Our target is a small, uncharacterized 11.3 kDa protein encoded in the lys 3' region of Haemophilus phage HP1. The site we address with an antibody Fv is formed by helices and their adjoining loops.

Here is the target: MEKTQAQSLLEKLTGNLKDSVTLNVAGVDFTFIRDNAAYDQMLNDIESNNKVTPIKDYLLAIVAREQKEALLEIIHVPTLAAQLAAKVNEVFVPEIQITVKN

And here is the starting antibody: VH: QVQLVQSGAEVKKPGSSVKVSCKASGYISLISIVSWVRQAPGQGLEYLGIILTLFRTTNYNEKFKGRVTITADKSTSTAYMELSSLRSEDTAVYYCARIDLSEDDDDVAIYVWGQGTMVTVSS VL: DVVMTQSPLSLPVTLGQPASISCRSSQSLVDSDGDTYLYWFQQRPGQSPRRLIYKVSINDSGVPDRFSGSGSGTDFTLKISRVEAEDVGVYYCMQSLQRPYTFGQGTKLEIK

A model of the two together, with the target as the first chain:
């Protein structure tokens, strides 16, 4: 019963969340697949090393397998990894409305 | 070069809250870490927490768990630190510090501090 | 929490002479990537802190060569080869390997 209530809440919170997102990059489509553990690992790595490399690693880990080599060819273009991650984040990690009730 | 300007000094009563702002100007990286550090009079530095501004992900020093909230507003390039349930021992200068992540892995990330905000808690 | 211990806490130095500040961590600051997350900060009187040394031994931009950092694992040293009047202030080590990030107590450098 509690698992069923938790599952209902999870569905309500994630009802507008997709399991994948496709971004067009200069005419080429790249599909990224949700991986919340990879996202958390990226955040931890950024905090500890203060570099952009964890963002590139994250995107390469979650892009469709057949597209990984194509992404590797462009991921080092200045600012591209950050811009892609921001767009992916808009889909995978939307802002959830939380209000104080009393 | 990035400059950080913090809000002005505050005098507060015990039990109240304070919210300090930290506005970045000049060249601004897409991805930055903003940390908050305080220094009580005549004392050393104490870490409060961070926010990764692009993703709004926060991490707090557990010493302040439940009392500190760090937020960021991307549209104004401003980070905020709110400390609630103020006590006299919270009297300190509060600093924000910003690390702008570099695209070049060989570069040392730029690390800049705000001017500090004095918060005085007295009855 | 990782405890950072500095010595000495007060360091009077004659102009032109060397100074050495020790910092010891309660656990290794070496990460799995092989890097060591130990930093040195300087706070001149009445000013905000500023970083001097990145990852043990790399001087930040604009930091004179008379400042150098060294060490490994848990034991670290900041050296000033020839102290100048502008070096007066408090020096802090900091670790960013583990949350929360923690500072040493500070070493107050004064000209005697």
């Amino acid at each position: 019963m509690e698992k069923t209530q938790a599952q209902s809440l999870l569905e309500k919170l994630t009802g507008n969340l997709k399991d994948s997102v496709t971004l067009n990059v200069a005419g080429v489509d790249f599909t990224f697949i949700r991986d919340n553990a990879a996202y958390d690992q990226m955040l931890n790595d950024i905090e500890s090393n203060n570099k952009v490399t964890p963002i590139k690693d994250y995107l390469l880990a979650i892009v469709a397998r057949e597209q990984k080599e194509a992404l590797l060819e462009i991921i080092h273009v200045p600012t591209l990894a950050a811009q892609l991650a921001a767009k992916v984040n808009e889909v995978f990690v939307p802002e959830i409305q939380i209000t104080v009730k009393n | 070069q990035v400059q950080l300007v913090q809000s002005g000094a505050e005098v507060k009563k015990p039990g109240s809250s304070v919210k300090v702002s930290c506005k970045a100007s000049g060249y601004i990286s897409l991805i930055s870490i903003v940390s908050w550090v305080r220094q009580a009079p005549g004392q050393g530095l104490e870490y409060l927490g961070i926010i990764l501004t692009l993703f709004r992900t926060t991490n707090y020093n557990e010493k302040f768990k439940g009392r500190v909230t760090i937020t960021a507003d991307k549209s104004t390039s401003t980070a905020y630190m709110e400390l609630s349930s103020l006590r006299s021992e919270d009297t300190a200068v509060y600093y924000c510090a910003r690390i702008d992540l570099s695209e070049d892995d060989d570069d040392v990330a730029i690390y800049v501090w705000g001017q500090g905000t004095m918060v005085t808690v007295s009855s | 929490d990782v405890v950072m211990t500095q010595s000495p806490l007060s360091l009077p130095v004659t102009l032109g002479q060397p100074a050495s500040i020790s910092c010891r961590s309660s656990q290794s600051l070496v990460d799995s990537d092989g890097d060591t997350y130990l930093y040195w900060f300087q706070q001149r009187p009445g000013q905000s802190p500023r970083r001097l040394i990145y990852k043990v031994s790399i001087n930040d931009s604009g930091v004179p060569d008379r400042f150098s950092g060294s060490g490994s694992g848990t034991d670290f040293t900041l050296k000033i080869s020839r102290v100048e009047a502008e070096d007066v202030g408090v020096y802090y080590c900091m670790q960013s390997l583990q949350r929360p990030y923690t500072f040493g107590q500070g070493t107050k450098l004064e000209i005697k």

Numbering is sequential along each chain. Every structure and effect is computed rather than measured, resting on a model's assessment of the predicted interface.

At the outset, hydrophobic heavy-chain residues cover target M42, L43, I46 and A82, while the light chain meets polar N44, E47, S48 and N49. We compare each variant with the parent sequence, meaning the best design so far.

We begin with light-chain Y37→L, N59→R and Y101→R, and predicted binding is stronger. Leucine keeps the packing on target S48 and N49. Arginine at 101 retains the hydrogen bond to the target E47 backbone and adds one to N50, while position 59 makes no lasting contact. Light-chain D31 and D35 also gain bonds to target N49. This richer polar network may explain the gain, and all three changes carry forward.

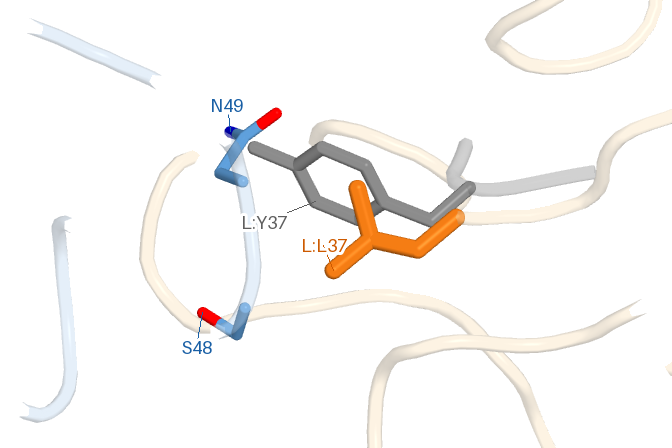
Light-chain Y37→L beside target S48 and N49, with the old side chain gray, the new one orange and target residues blue. Only one of the repeated predictions is pictured each time, with dashes for its possible hydrogen bonds; a bond that most other predictions lack is treated as absent in the text.

Next, heavy-chain F55→V and E103→I join light-chain K55→W. Predicted affinity is far lower. In the parent sequence, the phenylalanine spans target Y39, M42, L43, A85 and N89, the glutamate bonds to the T79 backbone, and the lysine to N49. The variant cannot be placed reliably, so lost aromatic packing is only one possible cause.

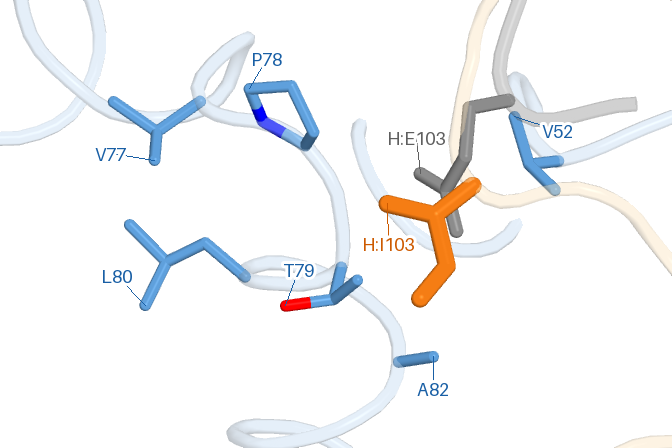
Heavy-chain E103→I near target V52, P78 and T79.

Heavy-chain I31→V and S102→P with light-chain S96→T are predicted to be tolerated. The shorter valine loses target A82, proline only grazes V52 as serine does, and threonine adds packing on S48 while keeping its bond to that backbone. With no net gain, the parent sequence stays.

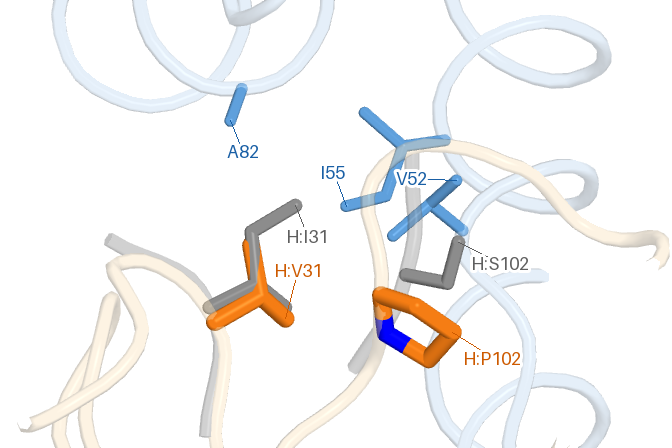
Heavy-chain I31→V and S102→P near target V52, I55 and A82.

With heavy-chain N59→R and S102→F plus light-chain D31→T, predicted binding is about unchanged. Arginine trades target E47 for packing on L43 and a bond to N44. Phenylalanine hardly reaches target V52, and threonine gives up the N49 bond. These effects may cancel, and none of the changes is kept.

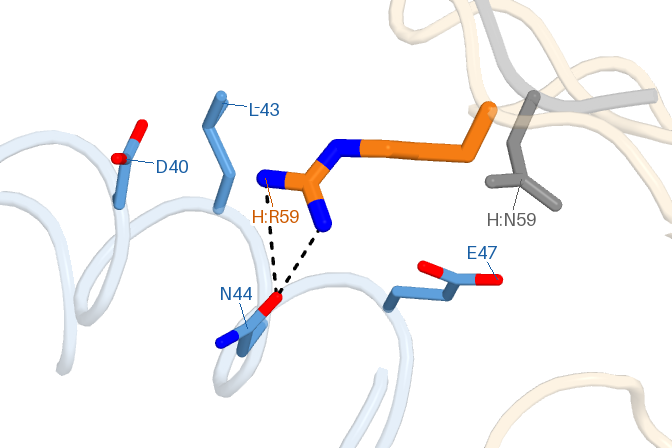
Heavy-chain N59→R near target L43, N44 and E47.

Heavy-chain D100→E with light-chain L97→V is expected to be a weaker binder. The original aspartate has no stable target contact, and the leucine merely brushes target S48. The variant's placement is uncertain, and contacts do not explain the loss.

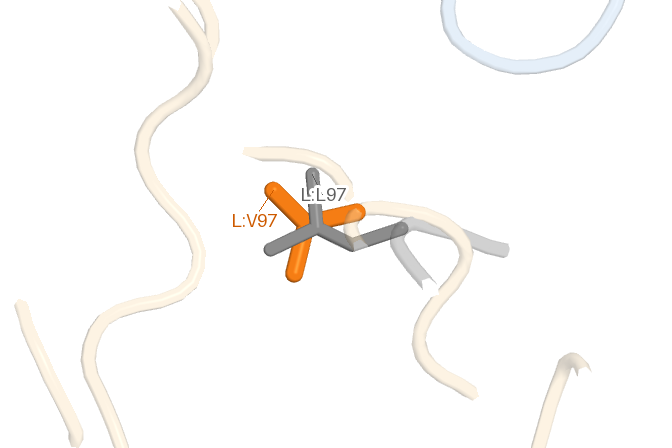
Light-chain L97→V, with no target residue close enough to draw.

Now take heavy-chain L52→I, T58→P and D104→Y. This set is predicted to be advantageous. Isoleucine reaches target L43 as well as I46, and tyrosine lies against P78, where aspartate had no steady partner. Position 58 stays off the target. Aromatic rings pair well with proline, so added nonpolar contact is a plausible reason. This becomes the parent sequence.

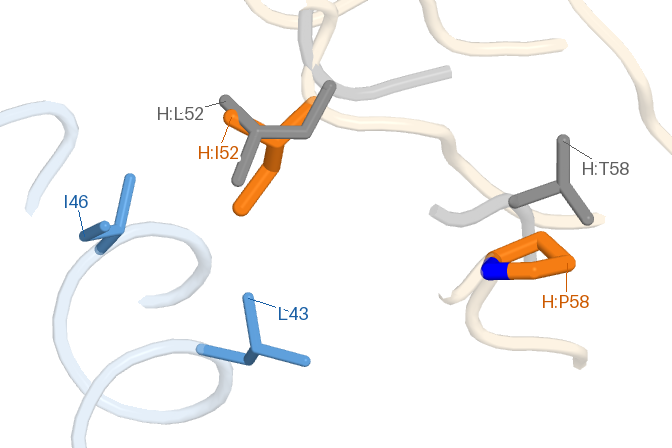
Heavy-chain L52→I and T58→P with target L43 and I46.

Heavy-chain I31→V, I33→L and T57→R leave predicted affinity much the same. Valine loses target A82 and leucine loses N50, while arginine swaps a hydrogen bond to Y39 for a salt bridge with D40. The charge pair may offset the lost packing. We keep the parent sequence.

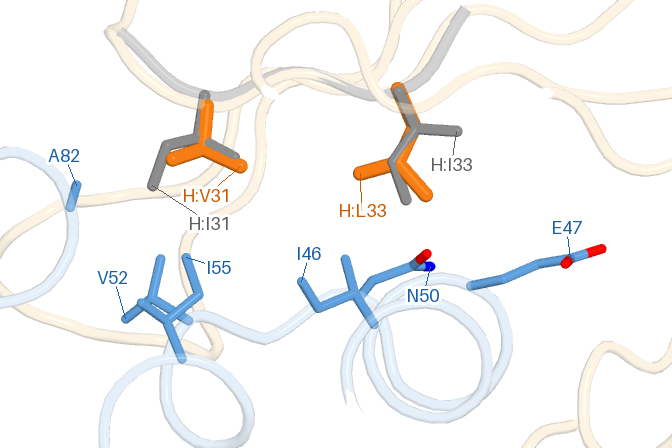
Heavy-chain I33→L and I31→V near target I46, N50, I55 and A82.

For heavy-chain I52→V with light-chain S96→T, predicted affinity is higher. Valine, although smaller, keeps target L43 and I46 and adds E47. Threonine makes the same contacts with target S48 as serine, and appeared earlier in a neutral variant. That points toward valine fitting better, without isolating it. Both changes enter the parent sequence.

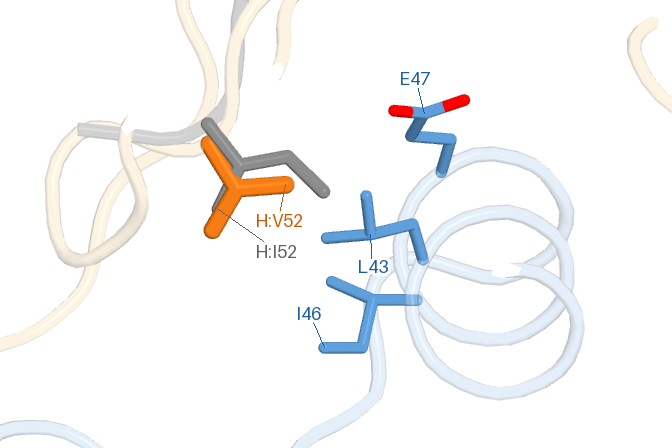
Heavy-chain I52→V against target L43, I46 and E47.

Heavy-chain R56→D with S102→P is predicted to be damaging. Arginine bonds to the target V93 backbone and rests against E95, whereas aspartate does neither, perhaps because it is short and shares the glutamate's charge. Proline only skims target N50 and V52.

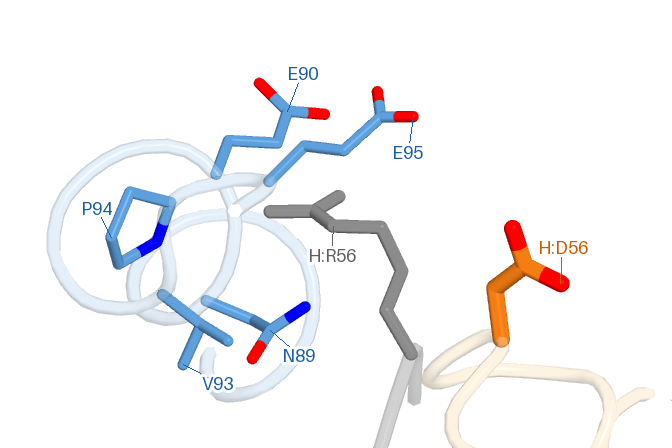
Heavy-chain R56→D near target V93, P94 and E95.

When heavy-chain L54→R accompanies T57→V, predicted binding is much weaker. The leucine covers target A82 and A86, and the threonine bonds to Y39 while touching L43. No dependable pose emerges, but charge over an alanine patch and the loss of a hydroxyl could both be costly.

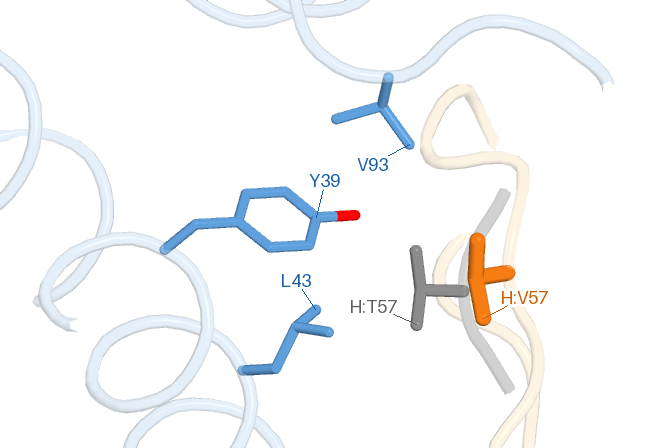
Heavy-chain T57→V near target Y39, L43 and V93.

Heavy-chain I31→V, V52→I and D107→E together give far lower predicted affinity. Position 31 trades target A82 for I55, position 52 loses E47, and position 107 remains without a steady partner. Elsewhere, heavy-chain T57 loses target Y39. Even conservative changes can disturb neighbours, though the contacts do not clearly explain so large a drop.

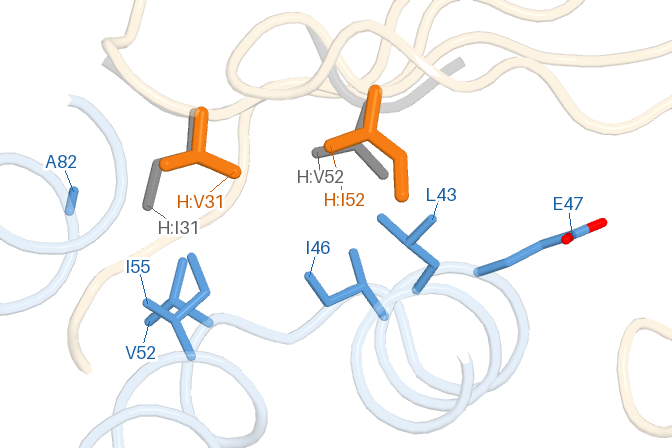
Heavy-chain I31→V and V52→I near target I46, E47, I55 and A82.

The variant with heavy-chain I33→L, V52→I and T57→R is expected to be a weaker binder. Leucine loses target N50, isoleucine loses E47, and arginine again exchanges Y39 for D40. Since the changes at 33 and 57 were tolerated together earlier, suspicion falls on isoleucine at 52.

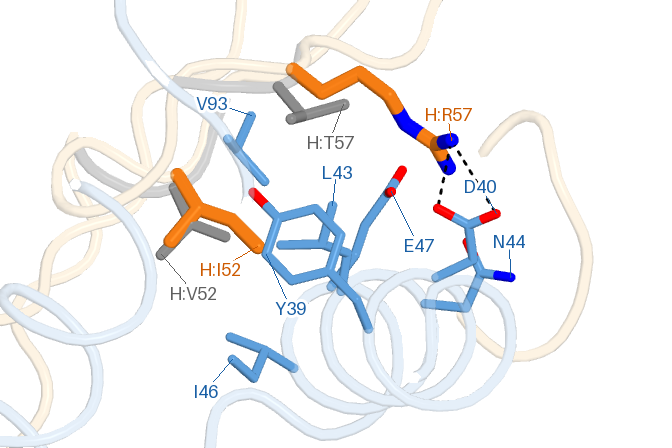
Heavy-chain T57→R and V52→I near target Y39, D40, L43 and E47.

Pairing heavy-chain R56→I with light-chain K55→T is predicted to be severely damaging. Isoleucine abandons target V93 and E95, and threonine loses the bond to N49. Removing the lysine's positive charge from beside target K51 apparently does not compensate.

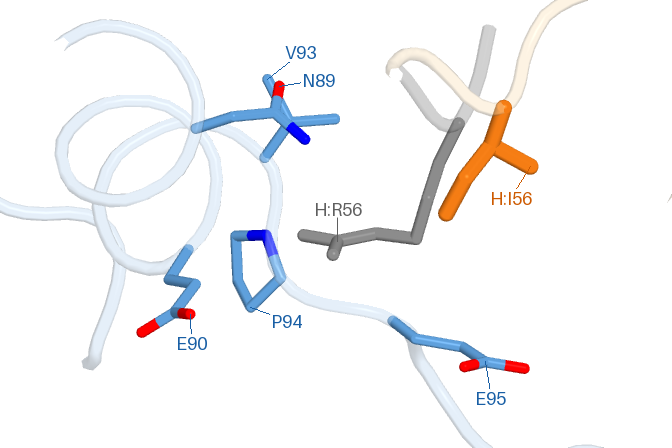
Heavy-chain R56→I near target V93, P94 and E95.

Now consider light-chain L37→F and R101→Y. Predicted binding is far weaker. Phenylalanine shifts the packing from target S48 and N49 to N49 and K51. Tyrosine keeps the bond to the target E47 backbone, adds one to that of S48, and packs against both. Yet heavy-chain I31, L54 and F55 each lose a contact, so the rings may shift how the antibody sits.

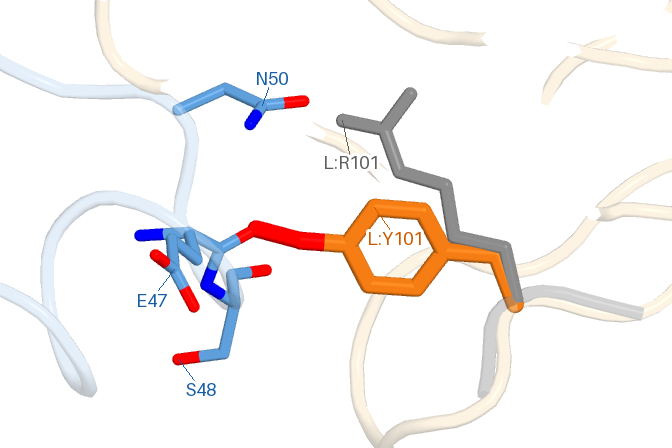
Light-chain R101→Y near target E47, S48 and N50, with the old binder laid onto the new pose.

With heavy-chain R56→D, P58→A and S102→P, predicted affinity is lower. Aspartate again forfeits target V93 and E95, while positions 58 and 102 make little or no contact. The outcome resembles that of the same changes without P58→A, suggesting that the missing arginine is the shared problem.

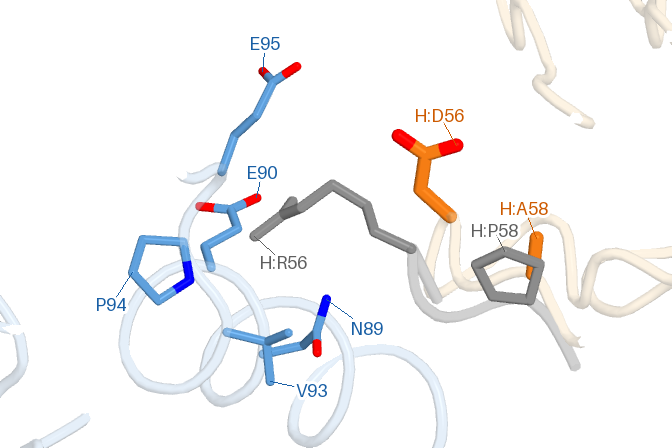
Heavy-chain R56→D and P58→A with target V93, P94 and E95.

Heavy-chain I33→L, V52→I and R56→D yield weaker predicted binding. Both hydrophobic replacements still touch target I46, but they lose N50 and E47 respectively, and aspartate finds no partner. Each change removes a contact, so we cannot single one out.

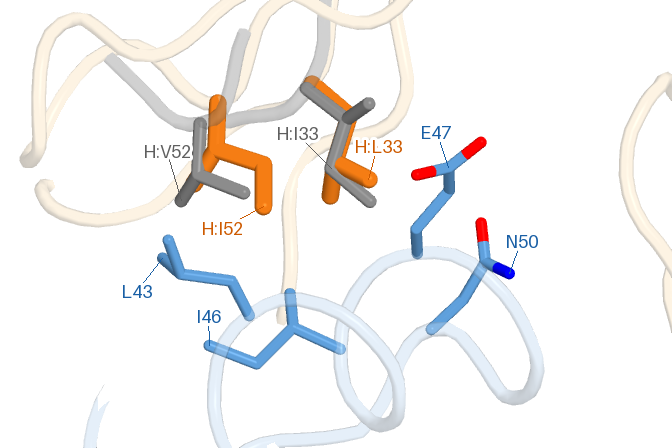
Heavy-chain V52→I and I33→L near target L43, I46, E47 and N50.

Heavy-chain R56→Q with light-chain K55→E is expected to be a much weaker binder. Glutamate turns a like-charge pairing with target K51 into a salt bridge, but gives up the N49 bond, and glutamine loses V93 and E95. An attractive new charge pair evidently need not repay the contacts lost.

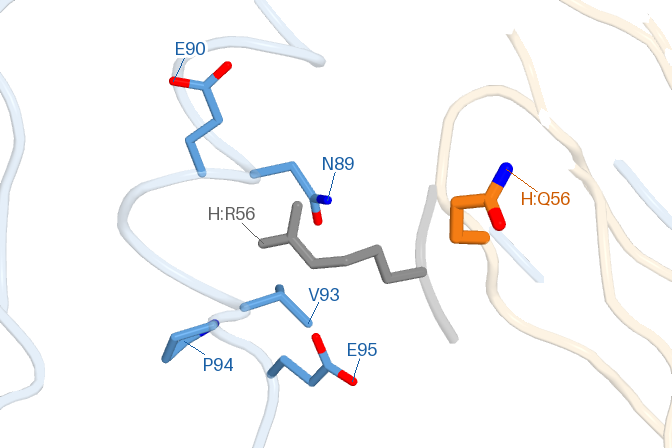
Heavy-chain R56→Q near target V93, P94 and E95.

For heavy-chain I33→L with light-chain R99→S, predicted affinity is sharply lower. The arginine forms salt bridges with target D40 and E47 and bonds to N44, and serine reaches none of them. Leucine trades target N50 for E47. Because I33→L appeared in a tolerated variant, losing the arginine is the likelier cause.

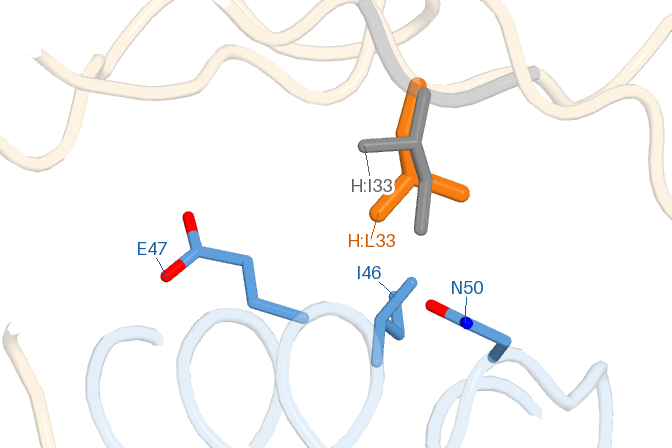
Heavy-chain I33→L near target I46, E47 and N50.

The best design overall therefore carries heavy-chain L52→V, T58→P and D104→Y, with light-chain Y37→L, N59→R, S96→T and Y101→R. Its predicted binding is far stronger than at the start, and confidence in its modelled interface is moderate.

Here is its sequence: VH: QVQLVQSGAEVKKPGSSVKVSCKASGYISLISIVSWVRQAPGQGLEYLGIIVTLFRTPNYNEKFKGRVTITADKSTSTAYMELSSLRSEDTAVYYCARIDLSEYDDDVAIYVWGQGTMVTVSS VL: DVVMTQSPLSLPVTLGQPASISCRSSQSLVDSDGDTLLYWFQQRPGQSPRRLIYKVSIRDSGVPDRFSGSGSGTDFTLKISRVEAEDVGVYYCMQTLQRPRTFGQGTKLEIK

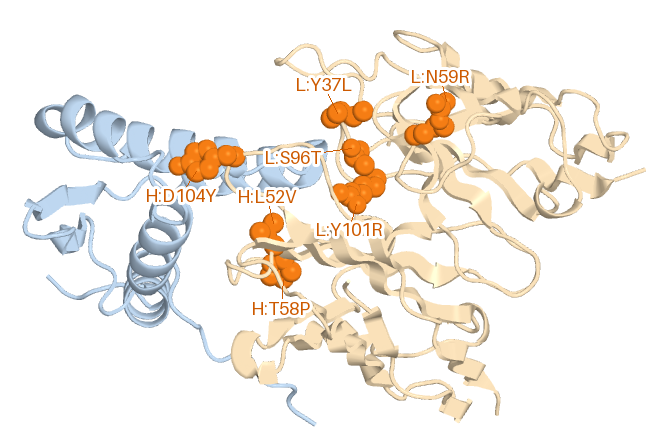
The final complex, with the target pale blue, the binder pale orange and side chains that differ from the start as orange spheres.

So what does this target want? On the heavy chain, the predictions favor nonpolar cover: aromatic F55 across target Y39, M42 and L43, leucine at 54 over target A82 and A86, and compact valine at 52 against target I46 and E47. They also favor heavy-chain R56 reaching target V93 and E95, and a set of changes that puts heavy-chain Y104 against target P78.

On the light chain, they favor a polar network: R99 for target D40 and E47, R101 for the target E47 backbone, and D31, D33, D35 and K55 around target N49 and K51, with light-chain L37 and T96 against target S48.

They disfavor variants that strip heavy-chain R56 or light-chain R99, replace light-chain K55, shrink heavy-chain F55, charge heavy-chain position 54, or put rings at both light-chain 37 and 101. Since the changes always come in groups, each preference at a single position remains an inference.